Biochemist: What is the target?

Structural biologist: An ArpU family transcriptional regulator from Enterococcus cecorum, possibly just one domain of it. The site spans several helices and the C-terminal tail, with hydrophobic side chains bordered by charged and polar ones.

Biochemist: The target sequence is MPREPKVTATLSDIPISSGRVSKEAEDILIYNEQAKAEFLELHDLYIKGYSAIQIAFSEERTQRRRKIFYHNMIRGYSQVETALRYYVSEDIANKEVRKAVIQFCQELDLVEYKKG

The starting design, a 94-residue minibinder, is GDGDEDGPYGGMKRFLNAAKYFYNQLPAEEIIDEQVENVQYRAKSFEKKKAALNKIYEKAKKAPEAAKKVFKKFAKSKDKDVAKISKKLLKKLN

Backbone model:
């Protein structure tokens, strides 16, 4: 599972002077807080979606599906490389990634169907 | 990660974008089938199954031929609640 990252490099101390902050300084502060908020939202979404990747009644198969999904979708390894790493056929690796993506996206309410 | 340069923050944004992209490439029938299949295992009551299937239907009706195939399949489901709801939703598509 991914660990919660640190978000410290984009924050800066902005001095407060007489109740007025320069527009540029205020814009930087708002941007830094928005970046931090976006990061925390993305992390929460990832954890929620990842936790929805599961196979009923099998912790072992659940973890395998999650690892296959992570290896292929996040790490960017090919279907062939992923299949070799987890000792499954390419067809199985492909099906597991597809099912994991659907479970992930359904949990996050990202499901849309495009018309032909 | 094991040395990824983007770190968890960058990796998460790329991941969410990649998941959306990959999801958008899947056939609608496959997506709807998996979604309905999951209702059978995750929803514990008739009312929760009905709510979940109606939510799927509202989006799936944009691909009516795929939706018809799936709801026709699940109208024969061993899960009596899902079968009953699927029959009703199939009629709405016709």
């Amino acid at each position: 599972m991914p660990r919660e990252p640190k978000v410290t490099a984009t924050l800066s101390d902005i001095p407060i002077s007489s109740g007025r902050v320069s527009k540029e300084a205020e814009d930087i502060l708002i941007y830094n807080e928005q970046a931090k908020a976006e990061f925390l939202e993305l992390h929460d979404l990832y954890i929620k979606g990842y936790s929805a990747i599961q196979i009923a009644f099998s912790e072992e198969r659940t973890q395998r599906r999650r690892k296959i999904f992570y290896h292929n979708m996040i790490r960017g390894y090919s279907q062939v490389e992923t299949a070799l790493r987890y000792y499954v056929s390419e067809d199985i690796a492909n099906k597991e990634v597809r099912k994991a993506v659907i479970q992930f996206c359904q949990e996050l309410d990202l499901v849309e169907y495009k018309k032909g | 990660g094991d040395g990824d340069e983007d770190g968890p923050y960058g990796g998460m944004k790329r991941f969410l974008n990649a998941a959306k992209y990959f999801y958008n490439q899947l056939p609608a029938e496959e997506i709807i089938d998996e979604q309905v299949e999951n209702v059978q295992y995750r929803a514990k009551s008739f009312e929760k199954k009905k709510a979940a299937l109606n939510k799927i239907y509202e989006k799936a009706k944009k691909a009516p031929e795929a939706a018809k195939k799936v709801f026709k399949k699940f109208a024969k489901s061993k899960d009596k609640d899902v079968a009953k709801i699927s029959k009703k939703l199939l009629k709405k598509l016709n």

How does it sit, and how do we know?

Structural biologist: Its helix 1 lies along target residues such as L42, M73, V101 and F104, while helices 2 and 3 meet the target's Y113. Every structure and effect here is computed, and none has been confirmed by experiment. Each step mutates the reference, the best binder so far, and is compared with it.

Biochemist: We begin with L16→E in helix 1, and I31→R and E34→Q in helix 2. What happens?

Structural biologist: The modelled interaction gets weaker, with no reliable placement for the binder. L16 originally touches the target's L42 and F104, I31 its I102 and Y113, and E34 its K99 and I102. Putting charges against hydrophobic surfaces may be costly, but the three effects cannot be separated.

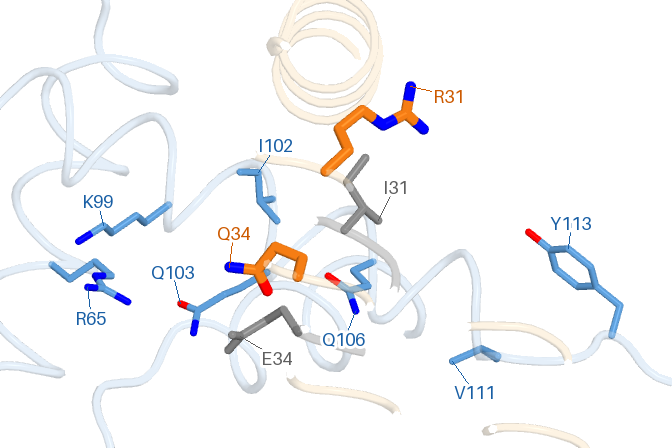
E34→Q and I31→R near target K99, I102 and Y113, with old side chains in gray, new ones in orange and target residues in blue. In every panel, a dashed line is a polar contact in that particular model; some don't hold up in repeat predictions, and the text doesn't count them.

Biochemist: What about M12→W in helix 1, with A28→K and E30→I in helix 2?

Structural biologist: That scores below the reference, and the binding mode is uncertain. In the reference, M12 rests on the target's L42, H43 and Y46, A28 grazes Y113, and E30 forms a salt bridge with R98. Isoleucine cannot keep that bridge, and tryptophan may be too bulky.

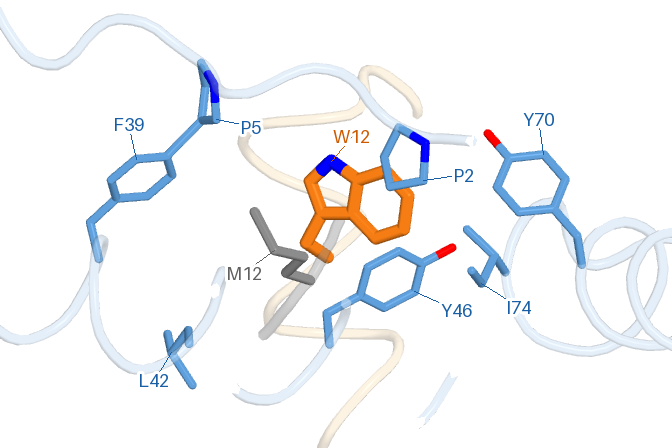
M12→W laid onto the earlier design's pose, near target F39, L42 and Y46.

Biochemist: And M12→K, A19→M and K20→P, all in helix 1?

Structural biologist: The modelled interaction is essentially unchanged. The binder shifts, K12 retains only the target's Y46, and P20 gives up L110. The longer M19 reaches the target's F104, C105 and L110, perhaps offsetting those losses. The starting design remains the reference.

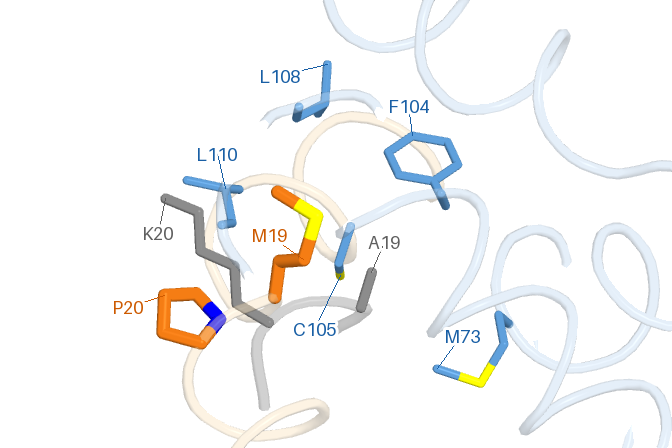
A19→M and K20→P near target F104, C105 and L110.

Biochemist: How do L26→K, in the loop after helix 1, and I32→F, in helix 2, fare?

Structural biologist: They are predicted to destabilize the complex, leaving no trustworthy pose. L26 normally lies against the target's R98 and I102, and I32 against Y113. Lysine could repel the arginine, or the phenyl ring could crowd the tyrosine.

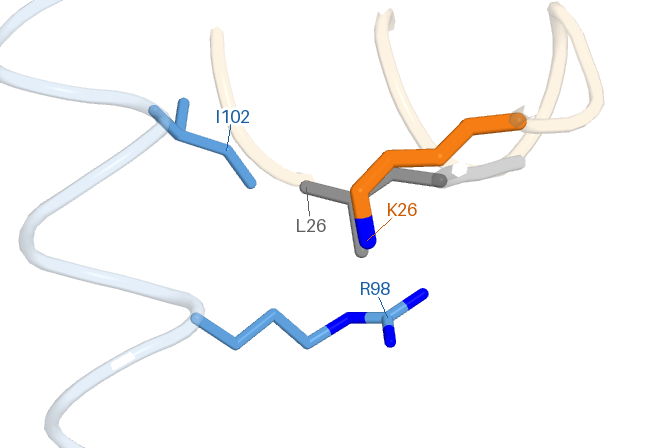
L26→K beside target R98 and I102.

Biochemist: Next is Y9→R in helix 1, with L26→I.

Structural biologist: The pair scores level with the reference and is not kept. R9 trades contact with the target's F39 for L42 and a salt bridge to E38. I26 still meets R98 and I102, as one might expect from a similar hydrophobic side chain.

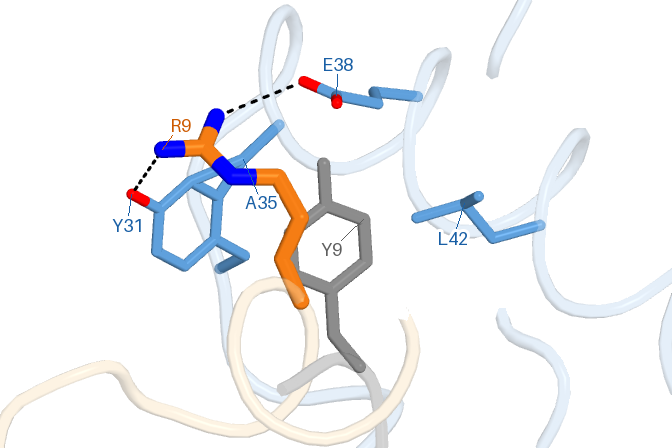
Y9→R near target E38 and L42, with the old binder laid onto the new pose.

Biochemist: What does M12→F do alone?

Structural biologist: The modelled interaction gets stronger, and this becomes the reference. F12 keeps the target's L42 and Y46, leaves H43, and gains L45 and F104, so the ring seems to fill this hydrophobic patch better. The binder also shifts: its R14 now hydrogen-bonds to the backbone of target I74, while its F15 leaves target Y46 and its L16 leaves F104.

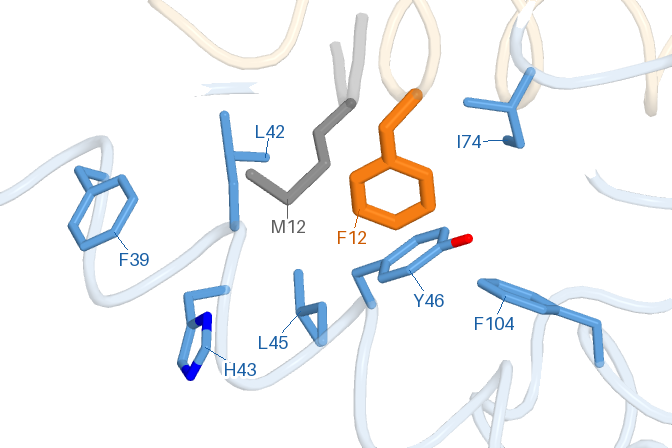
M12→F among target L42, L45, Y46 and F104.

Biochemist: Then G11→L, I31→L and I56→Y, one in each of helices 1 to 3?

Structural biologist: They score far below the reference, with no dependable arrangement of the chains. Beforehand, G11 skims the target's M73 and I74, I31 rests on Y113, and I56 brushes Q106 and Y113. Larger side chains at 11 or 56 may not fit, though neither is tested alone.

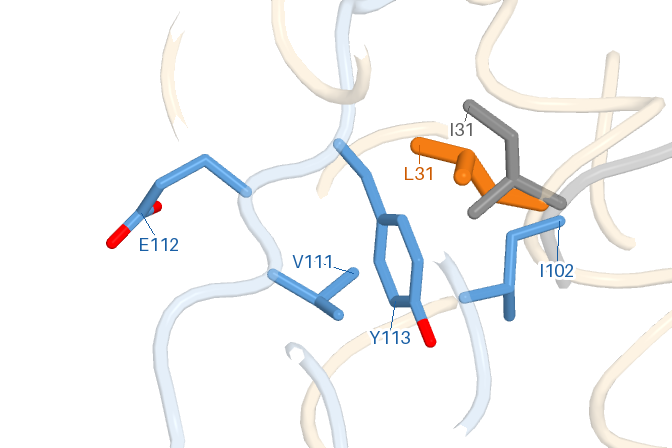
I31→L near target I102, V111 and Y113.

Biochemist: What about F12→I?

Structural biologist: It is predicted to destabilize the complex. I12 touches the target's F39, L42 and H43 but loses L45, Y46 and F104. As the pose moves, the binder's Y9 and R14 lose their hydrogen bonds to target H43 and I74. A short, branched side chain apparently lacks the ring's reach.

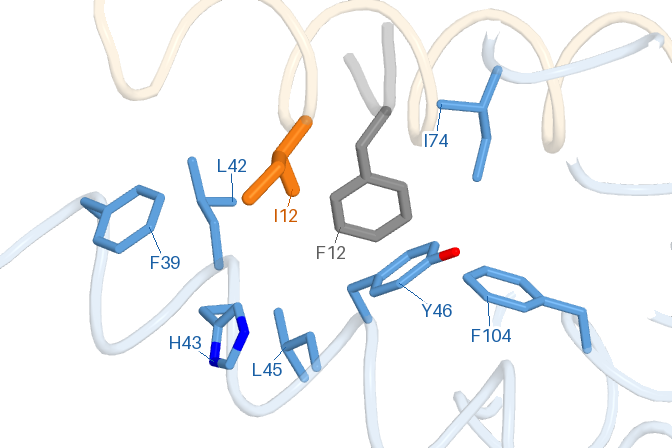
F12→I among target F39, L42, H43 and F104.

Biochemist: And F12→M, with K55→A in helix 3 and A63→M in a loop?

Structural biologist: The modelled interaction gets weaker. M12 holds the target's L42 and Y46 without L45 or F104, and the same two hydrogen bonds disappear. Positions 55 and 63 lose only faint contacts with the target's tail. Undoing M12→F is the likeliest cause, given its earlier effect alone.

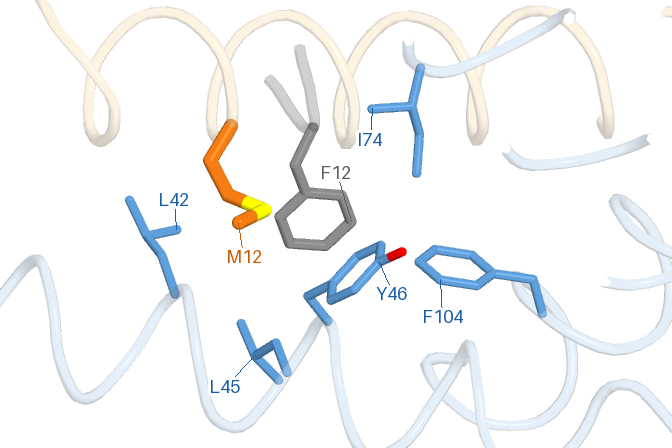
F12→M near target L42, L45, Y46 and F104.

Biochemist: How about Y9→A, R14→K and E34→I?

Structural biologist: This variant scores far below the reference, in a shifted pose. A9 loses the tyrosine's contacts with the target's F39, L42 and H43, and K14 fails to keep the bond to I74. I34 adds the target's R98 to K99 and I102. The helix 1 losses plausibly dominate, but no single mutation can be blamed.

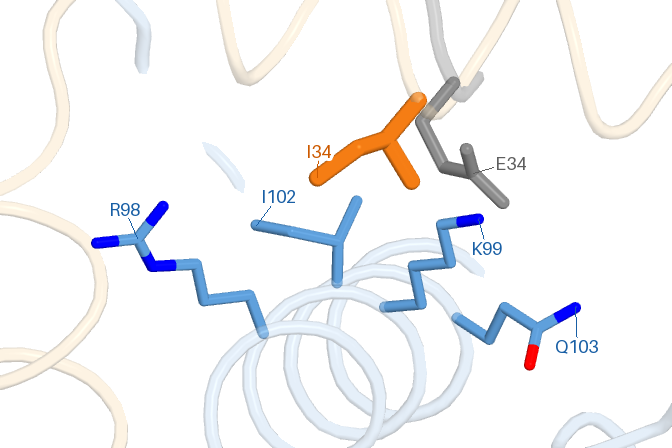
E34→I beside target R98, K99 and I102.

Biochemist: Next, F22→Y and Y23→L, neighbors in helix 1.

Structural biologist: The modelled interaction gets much stronger, and both are carried forward. Y22 keeps the target's R98 and V101 and adds M73. L23 keeps C105 and V111, exchanging the charged E112 for V101. A compact aliphatic side chain may suit that nonpolar surface better, but the credit belongs to the pair.

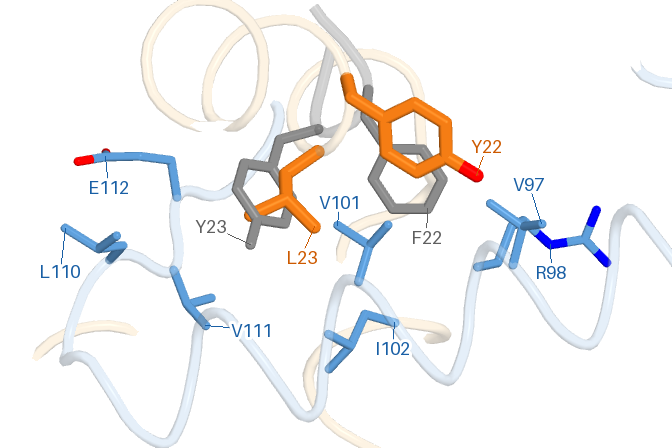
F22→Y and Y23→L near target R98, V101, V111 and E112.

Biochemist: What of A43→T in a loop and N54→E in helix 3?

Structural biologist: They score about the same as the reference, which stays. Neither position has a consistent contact with the target before or after.

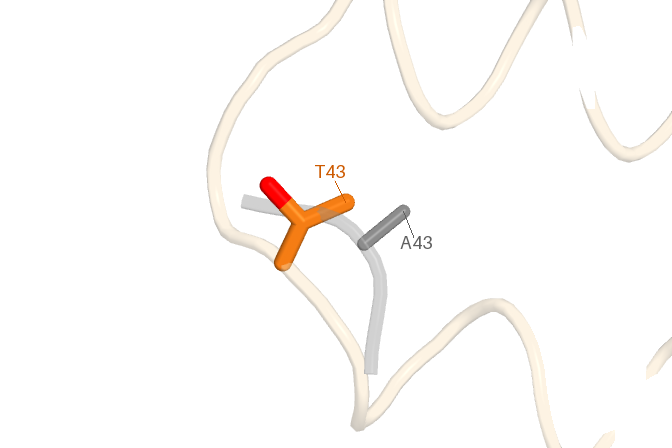
A43→T, with no target residue close enough to be drawn.

Biochemist: And D4→Y, in the N-terminal loop, with I31→L?

Structural biologist: The modelled interaction hardly changes, so neither is kept. D4 grazes the target's R75, whereas Y4 grazes its N-terminus and E38. L31 preserves contact with the target's I102 and Y113. Leucine is tolerated here, which suggests that G11→L or I56→Y caused the earlier drop, although the reference has changed since.

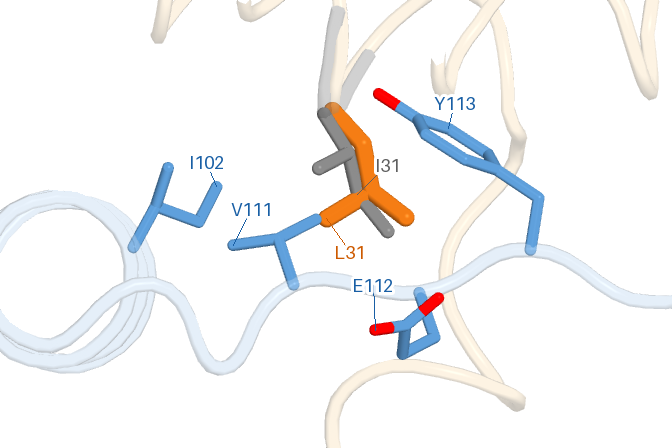
I31→L beside target I102 and Y113.

Biochemist: What does E47→K do in helix 3?

Structural biologist: It is predicted to leave the complex about as stable as before. Neither side chain engages the target, which probably explains why reversing the charge matters so little. The reference stands.

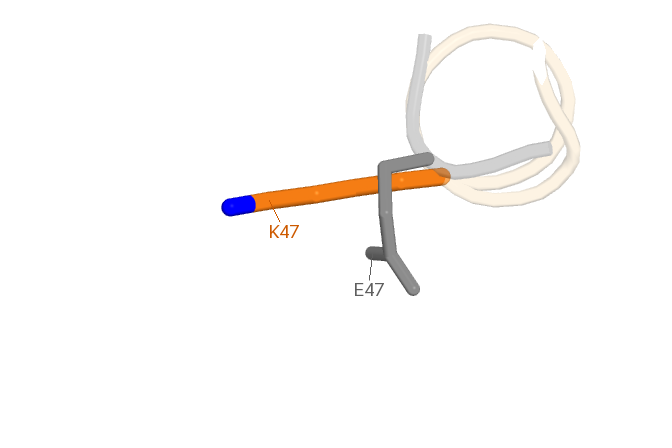
E47→K, with no target residue near enough to be drawn.

Biochemist: Now R14→S and K55→F.

Structural biologist: These are predicted to destabilize the complex greatly. S14 loses the hydrogen bond to the target's I74 backbone. K55 has a salt bridge to target D109 in this reference, which F55 exchanges for contact with Q106 and V111. The binder moves, its F15 leaving target V101 and C105 and its Y22 leaving M73. Either lost polar link may help position it.

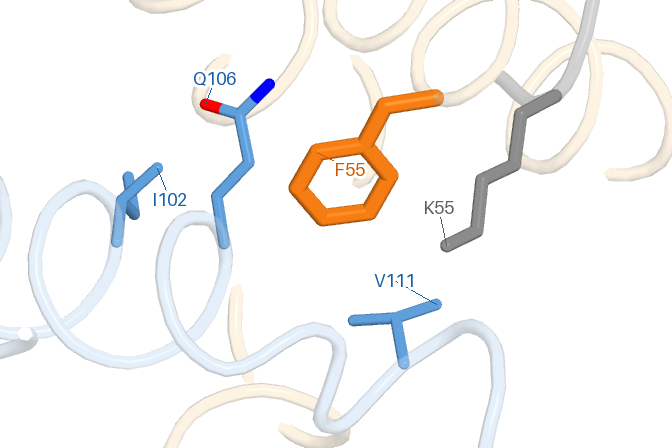
K55→F near target Q106 and V111, with the old binder laid onto the new pose.

Biochemist: How do L16→Y, I32→N and Q35→N fare?

Structural biologist: The modelled interaction gets much weaker. L16 only brushes the target's L42 and L110, while Y16 presses on L45, L108 and L110. In helix 2, both asparagines disengage, losing I32's contact with target Y113 and Q35's hydrogen bonds to Q106 and Y113. The binder's Y22 also leaves target M73, R98 and V101. The bulkier tyrosine could displace helix 1, or the asparagines could loosen helix 2.

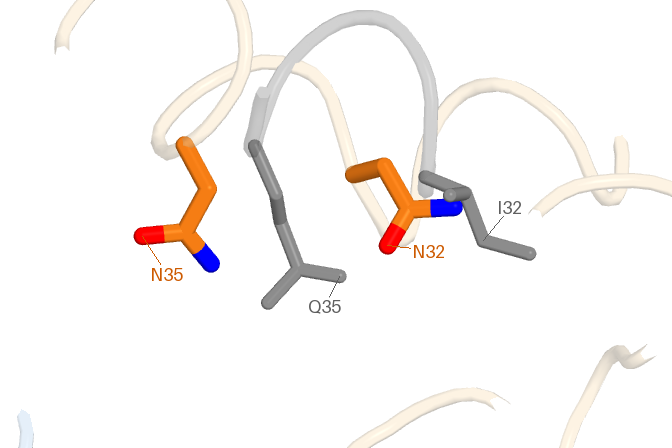
Q35→N and I32→N, with the old binder laid onto the new pose and no target residue close enough to be drawn.

Biochemist: And G7→D in the N-terminal loop, N17→G in helix 1, and A43→T?

Structural biologist: Together they score above the reference and replace it. None holds a steady contact with the target before or after, so their contacts do not explain the gain. Elsewhere, the binder's N24 and K59 gain hydrogen bonds to target K114 and D109, while its Q35 and N38 each lose one to Q106.

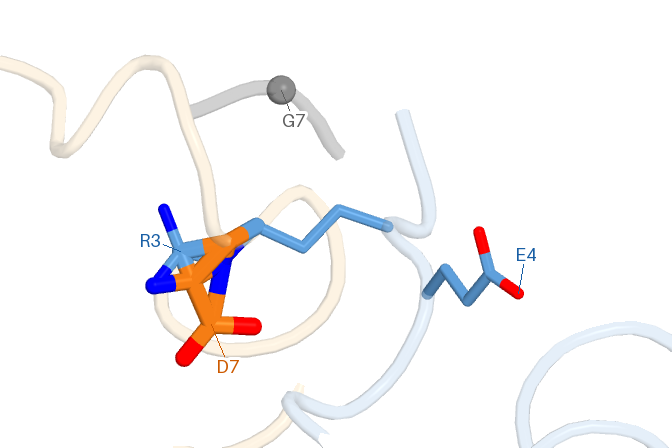
G7→D near target R3 and E4, with the old binder laid onto the new pose.

Biochemist: Which design is best overall?

Structural biologist: That last one, carrying G7→D, M12→F, N17→G, F22→Y, Y23→L and A43→T. It scores far above the start, with a confidently predicted interface.

Its sequence is GDGDEDDPYGGFKRFLGAAKYYLNQLPAEEIIDEQVENVQYRTKSFEKKKAALNKIYEKAKKAPEAAKKVFKKFAKSKDKDVAKISKKLLKKLN

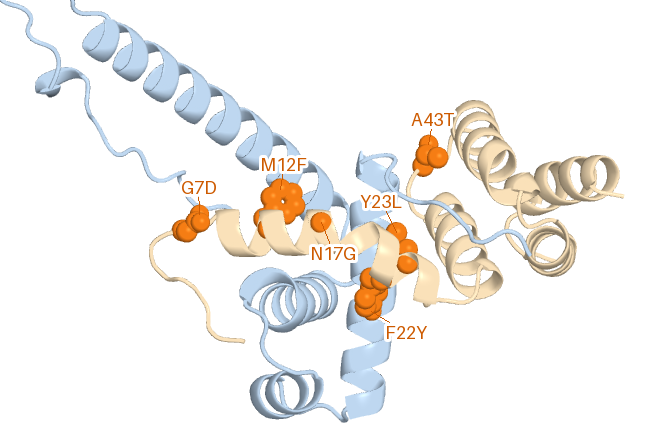
The whole final complex, with the target pale blue, the binder pale orange and side chains that differ from the start as orange spheres.

Biochemist: So what does this target want from a binder?

Structural biologist: The predictions favor a hydrophobic face on helix 1. The clearest case is phenylalanine at binder position 12, reaching target L42, L45, Y46 and F104. The binder's F15 covers the neighboring patch around target M73 and F104, and its Y22 and L23 pair extends that face over V101. Aliphatic residues at binder positions 26, 31 and 32 suit the target's R98, I102 and Y113, with leucine and isoleucine apparently interchangeable at 26 and 31.

Around that core, the predictions favor keeping the binder's Y9 against target H43 and its polar links: R14 to the I74 backbone, E30 to R98, Q35 to Q106 and Y113, and K55 to D109. They disfavor replacing F12 with isoleucine or methionine. More tentatively, since those mutations come in groups, avoid charges at binder positions 16, 26 and 31, added bulk at 11 and 56, and shorter side chains at 14 and 35.